The starting design is a 69-residue minibinder with three helices, modelled against a PemK/MazF family toxin from a type II toxin-antitoxin system.

Target sequence: MRFNSPQDYTGKIVSIKLPYYDTKKSQISYKARPGLIIGCENSQFPCDFTYLPISKMTYESRRHSIYDYELNAHHCKALNLHHNPSFIRCHKVSTIYCNQVNRIIISDLAEMNPEIYKEIKSIFDNFSKQLF

Starting binder: FDYSGLSDDALWLIYTGIKNNAKYVKKFSLEELEEILEELKANPPKDPEYQKYYDDAEKMLKKLIKEKQ

This is the structural model for those sequences.
């Protein structure tokens, strides 16, 4: 998707290319993961985005009972997410340089499910209150 | 970002993103659509199971490119 400003990405689920250290190969490798853009650094490119990661979270013991928002099978299908269930991790807020974000969006969460988007904001607001 | 080194699952998100968000994808410029198509061609899926999704995305991009010419 082509947008004229970074703010146009807010509320979209996108692919994010992330470096990681591959211990088996003893080198840096890259993977792409879905993330929900919740904001941007500046009104013009280039800039950083602020996002919440989306993860399948295979191990239930690693899920946070308050901050990991579950997307059920129906939501995952509608939002074009391959893994079901998937979790929006509202406490794992991160930033990423805009060139690490694919301009082809996965889906538009804020448009397709504004009720979920409001819940995500509420959960993040509650998390952020305990910082500082 | 370029698509080099992406797994078939990561590429699938791009293929279905193109197919399912056509109203946004068609807003890209001709140059941008051509760049995306070239990235897909340079990084085909490894597992034949994903070929159908690649083919659908490629067809849509070619259609949109033709409509802008």
């Amino acid at each position: 998707m082509r947008f004229n400003s970074p703010q146009d990405y807010t509320g979209k689920i996108v692919s994010i290319k992330l470096p990681y250290y591959d211990t088996k190969k003893s080198q840096i490798s890259y993977k792409a993961r879905p993330g929900l853009i919740i904001g941007c650094e500046n009104s013009q490119f280039p800039c950083d985005f602020t996002y919440l990661p989306i993860s399948k979270m295979t191990y239930e013991s690693r899920r946070h009972s308050i901050y990991d928002y579950e997307l059920n099978a129906h939501h995952c299908k509608a939002l074009n997410l391959h893994h079901n269930p998937s979790f929006i991790r509202c406490h794992k807020v991160s930033t990423i340089y805009c060139n690490q974000v694919n301009r082809i969006i996965i889906s538009d969460l804020a448009e397709m499910n504004p009720e979920i988007y409001k819940e995500i904001k509420s959960i993040f607001d509650n998390f952020s209150k305990q910082l500082f | 970002f370029d698509y080099s080194g992406l797994s078939d699952d990561a590429l699938w998100l791009i293929y279905t993103g193109i197919k399912n968000n056509a109203k946004y994808v068609k807003k890209f410029s001709l140059e941008e659509l051509e760049e995306i198509l070239e990235e897909l061609k340079a990084n085909p899926p490894k597992d034949p199971e994903y070929q159908k999704y690649y083919d659908d995305a490629e067809k849509m991009l070619k259609k949109l490119i033709k409509e802008k010419q």

The binder's opening loop rests F1 against target S15, K17 and Q100 to N102. Its first helix runs from target N80, L81 and H82 toward target I104, I105 and I106. Binder F28 and the second helix meet target R2, R103 and I104.

All structures and outcomes here come from computation, not experiment. Each step changes the best design so far and is compared with it. Residues belong to the binder unless marked as the target's.

## Step 1: F1L and I36W

How does binding shift, if at all, with F1L and I36W?

Prediction: It shifts sharply downward. Leucine removes the ring lying against target S15, K17 and Q100 to N102, while tryptophan adds bulk where I36 meets target I104. The variant cannot be placed reliably, and either substitution could be responsible. Both are dropped.

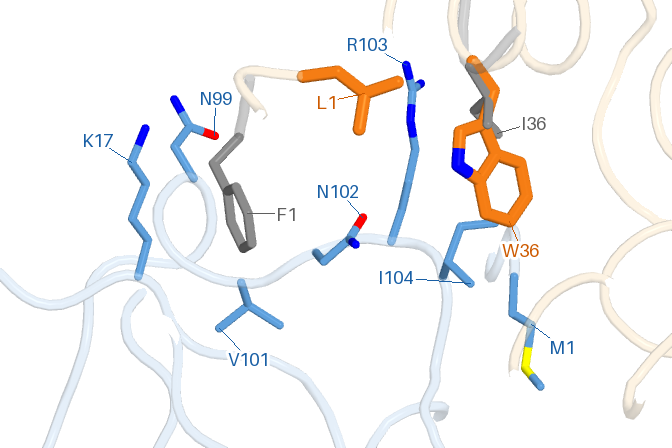
F1L and I36W overlaid on the earlier pose near target K17, N102 and I104, with old side chains gray, new ones orange and target residues blue. Each close-up shows one of several predicted models, with close polar atoms joined by dashes; the text goes by what most predictions agree on, which may be fewer bonds.

## Step 2: F28T

Is the F28T variant predicted to bind more strongly?

Prediction: No, it appears to bind far more weakly. F28 reaches from a loop to target R2, R103 and I104. Threonine is probably too small to cover that patch, though no dependable pose emerges to show it. F28 stays.

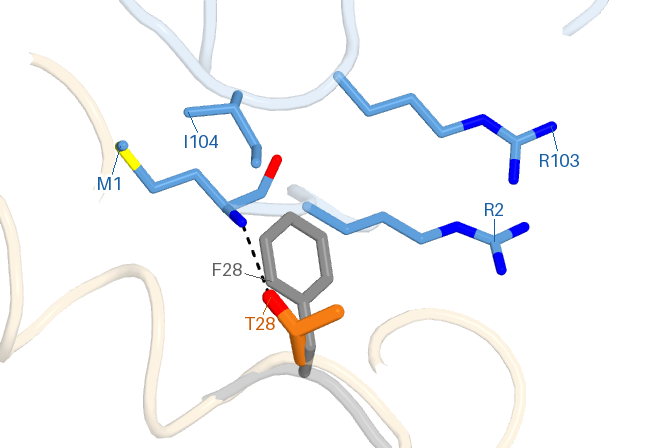
F28T beside target R2, R103 and I104.

## Step 3: L13Y

Good or bad for binding: L13Y?

Prediction: Good. In the first helix, leucine contacts only target I106. Tyrosine keeps that contact, adds target P34, L81 and H82, and hydrogen-bonds to the H82 backbone. A ring with a polar tip seems to suit this largely nonpolar patch. L13Y is carried forward.

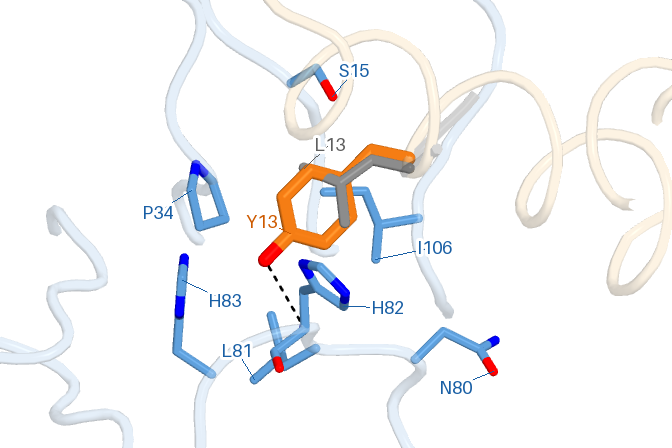
L13Y among target P34, L81, H82 and I106.

## Step 4: N20S

Is N20S better, worse or the same for binding?

Prediction: About the same. Serine loses this first-helix position's packing against target N80 but still hydrogen-bonds to it, which may be all that is needed. N20 stays.

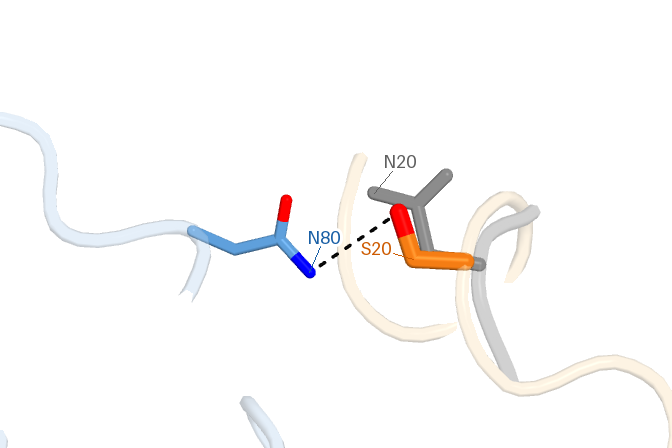
N20S next to target N80.

## Step 5: K27S and Y50A

Which way, if any, does binding move with K27S and Y50A?

Prediction: It moves downward. At the end of the first helix, serine trades contact with target M1 for hydrogen bonds to target R2. In the third helix, alanine loses tyrosine's glancing contact with target H82. Their effects cannot be separated, and neither is kept.

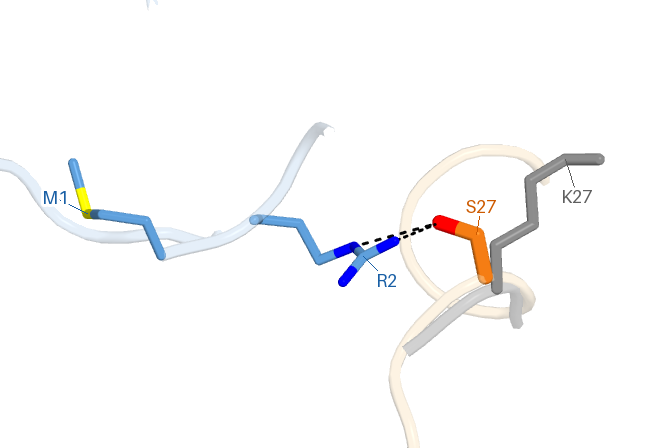
K27S with target M1 and R2.

## Step 6: E32L

Should we expect stronger binding from E32L?

Prediction: No, it appears comparable. Leucine in the second helix gives up salt bridges to target R2 and R103, and E35 loses its own to target R103. A new contact between V25 and target I104 may compensate, or the bridges may contribute little. E32 stays.

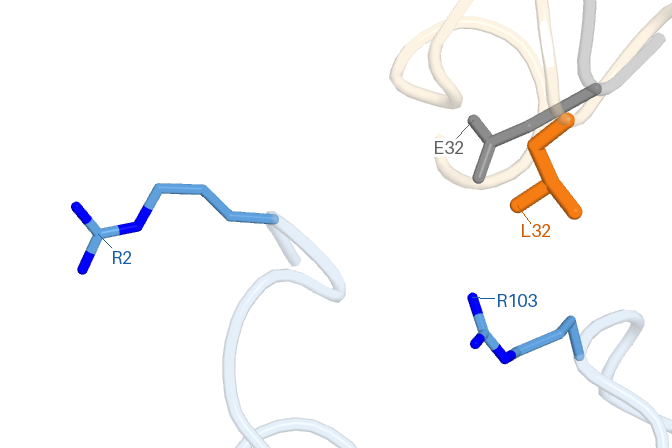
E32L near target R2 and R103.

## Step 7: K27H

Is K27H good or bad for binding?

Prediction: Neither. Lysine rests against target M1, while histidine contacts and hydrogen-bonds with both target M1 and R2. However, F28 and E32 stop packing against target R2, perhaps cancelling the gain. K27 stays.

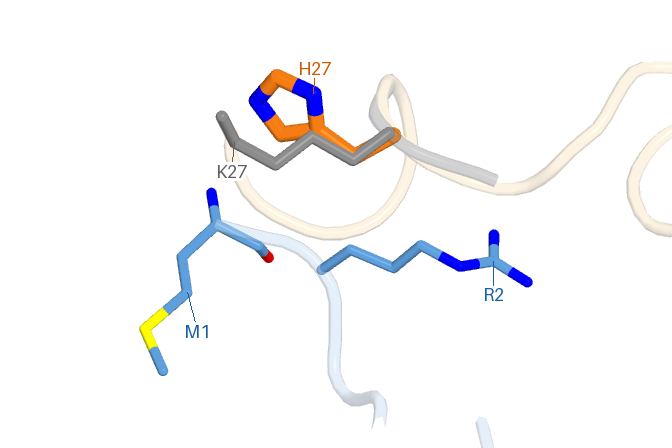
K27H beside target M1 and R2.

## Step 8: Y13W and F28R

Do Y13W and F28R make binding better, worse or the same?

Prediction: Worse. Tryptophan loses target L81 and moves its hydrogen bond from the backbone of target H82 to that of target N80. Arginine hydrogen-bonds to target Y9 and the target R103 backbone, but leaves target R2 and I104 and brings positive charge to an already positive patch. Either could be costly, and both are dropped.

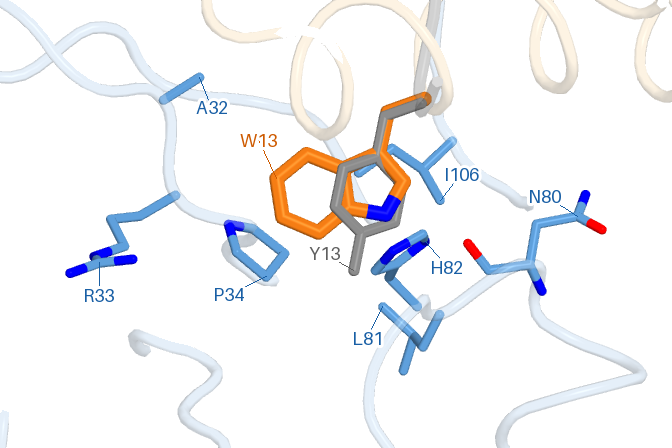
Y13W among target P34, N80, L81, H82 and I106.

## Step 9: I18Y

Can you tell how binding shifts with I18Y?

Prediction: It falls steeply. Both side chains reach target I104 from the first helix, so that contact alone does not explain it. The bulkier ring may nudge the binder out of position, since F1 loses target S15 while L6 gains target K31 and A32. I18 stays.

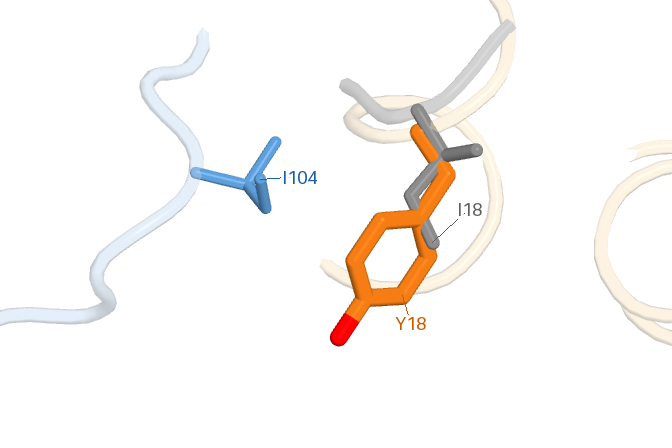
I18Y against target I104.

## Step 10: D2P

Is the D2P variant expected to bind more tightly?

Prediction: No, it appears much weaker. In the opening loop, D2 holds target K17 through a backbone hydrogen bond and a salt bridge. Proline, with no backbone NH or charge, loses both. Its rigidity may also distort the loop, as F1 loses target S15, K17 and Q100. D2P is discarded.

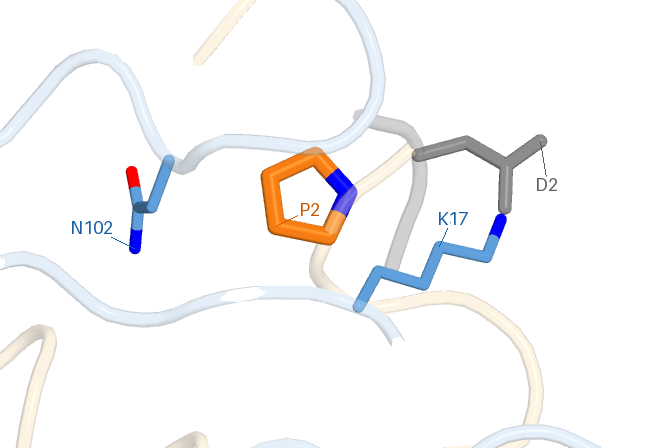
D2P near target K17 and N102, with the old binder overlaid on the new pose.

## Step 11: E32D

Good or bad for binding: E32D?

Prediction: Neither good nor bad. The shorter acid keeps the salt bridge to target R103 but no longer reaches target R2. Together with E32L, this suggests a tolerant position. E32 stays.

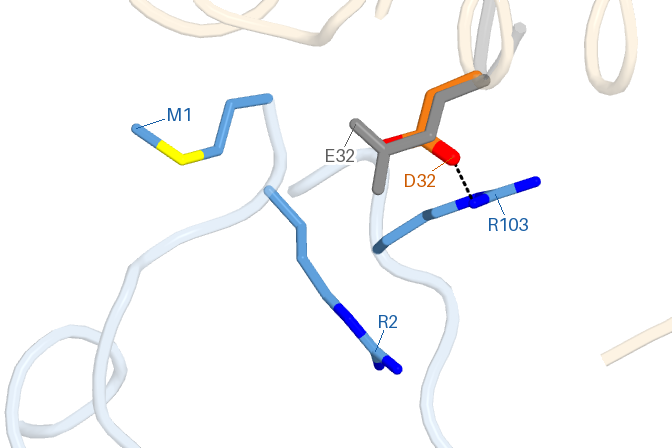
E32D with target R2 and R103.

## Step 12: D9E

Does D9E bind better than, worse than or the same as the best design so far?

Prediction: Better. Early in the first helix, aspartate contacts and hydrogen-bonds to target H82. Glutamate spans target H82 and H83 and bonds to the latter, while Y50 gains a hydrogen bond to target H82. The extra reach apparently lets the binder engage both histidines. D9E joins L13Y.

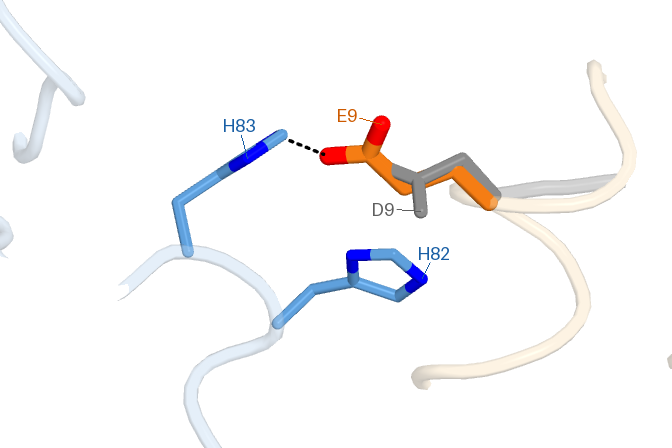
D9E beside target H82 and H83.

## Step 13: D2E and E9D

What happens to binding with D2E and E9D?

Prediction: It shifts downward. E2 keeps the charge but loses both bonds to target K17. D9 only grazes target H82 and H83, and Y50 loses its hydrogen bond. Undoing the previous step probably hurts, but the share due to D2E is unknown. Neither is kept.

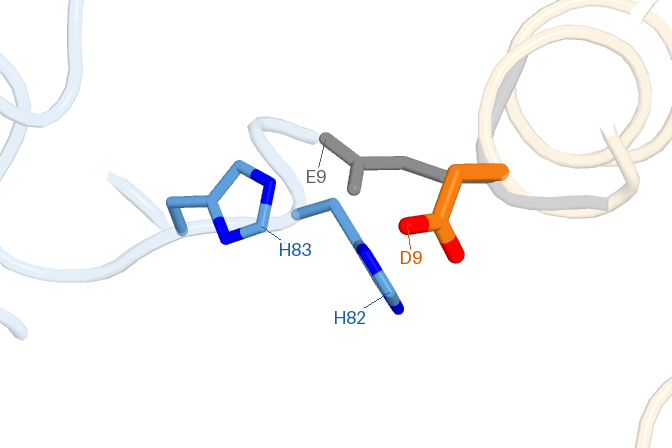
E9D near target H82 and H83.

## Step 14: E38A

Is E38A predicted to strengthen binding?

Prediction: No, it appears comparable. Neither side chain at this second-helix position makes lasting contact with the target, so there is probably little to gain or lose. E38 stays.

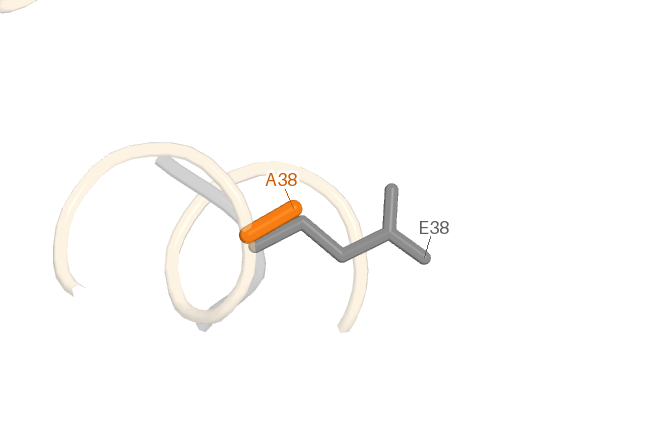
E38A, with no target residue close enough to draw.

## Step 15: A10D

Is A10D good or bad for binding?

Prediction: Neither. Alanine in the first helix just brushes target A32. Aspartate sits against it, hydrogen-bonds to its backbone and forms a salt bridge with target R33, while I14 gains target N102. The cost of stripping water from a charge may offset these contacts. The variant is set aside.

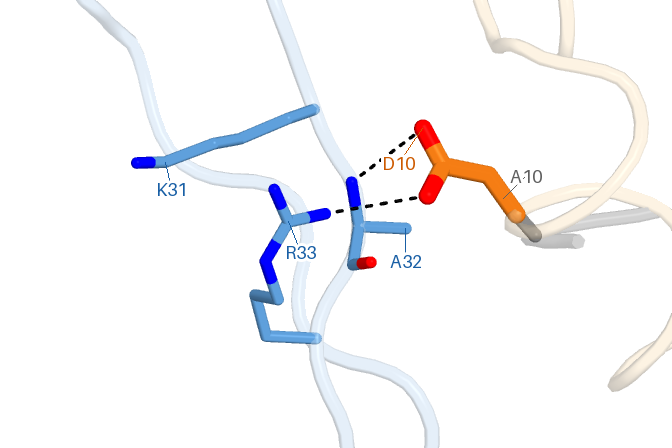
A10D beside target K31, A32 and R33.

## Step 16: D2Y

Is binding better, worse or the same with D2Y?

Prediction: About the same. Tyrosine loses the salt bridge to target K17 but preserves the backbone hydrogen bond. Set beside D2P, this suggests that the backbone matters more than the charge. D2Y is not adopted.

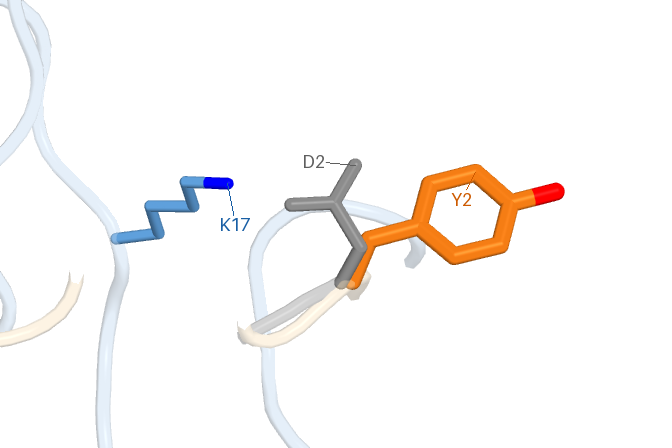
D2Y next to target K17.

## Step 17: D2S and A10D

How does binding shift, if at all, with D2S and A10D?

Prediction: It shifts upward. Serine keeps the backbone hydrogen bond to target K17 without the salt bridge. D10 again engages target A32 and R33, I14 gains target N102, and L6 settles against target A32. A10D alone makes little difference and D2S is never tried alone, so the gain may depend on the pairing. Both are kept.

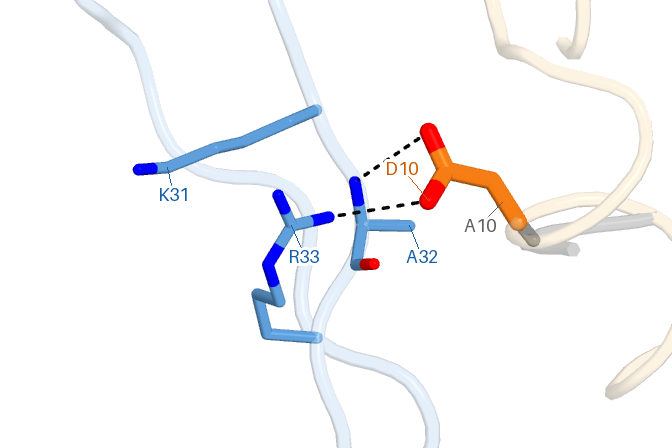
A10D, made here alongside D2S, with target K31, A32 and R33.

## The resulting design

The best design overall carries D2S, D9E, A10D and L13Y, and is predicted to bind far better than the start, with a confidently modelled interface.

Final binder: FSYSGLSDEDLWYIYTGIKNNAKYVKKFSLEELEEILEELKANPPKDPEYQKYYDDAEKMLKKLIKEKQ

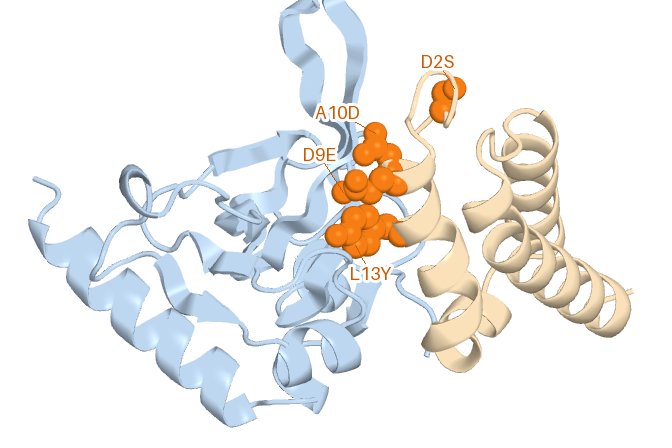
The final complex, with the target pale blue, the binder pale orange and the substituted side chains as orange spheres.

## What this target wants

The predictions favor a first helix that covers target N80 to H83 with rings and well-placed polar groups. Alongside W12, tyrosine at position 13 both packs and hydrogen-bonds, and glutamate at position 9 reaches further than aspartate. Around target I104, they favor nonpolar side chains of the existing size: isoleucine over tyrosine at position 18, and phenylalanine over threonine at position 28. F1 and I36 also look worth preserving, although they are only changed together.

In the opening loop, the predictions favor a backbone that can hydrogen-bond to target K17, and serine at position 2 does best when paired with an aspartate at position 10 facing target R33. They argue against proline at position 2, and against assuming that another salt bridge or hydrogen bond will help by itself. Positions 20, 27, 32 and 38 tolerate the single substitutions tried, with no predicted gain.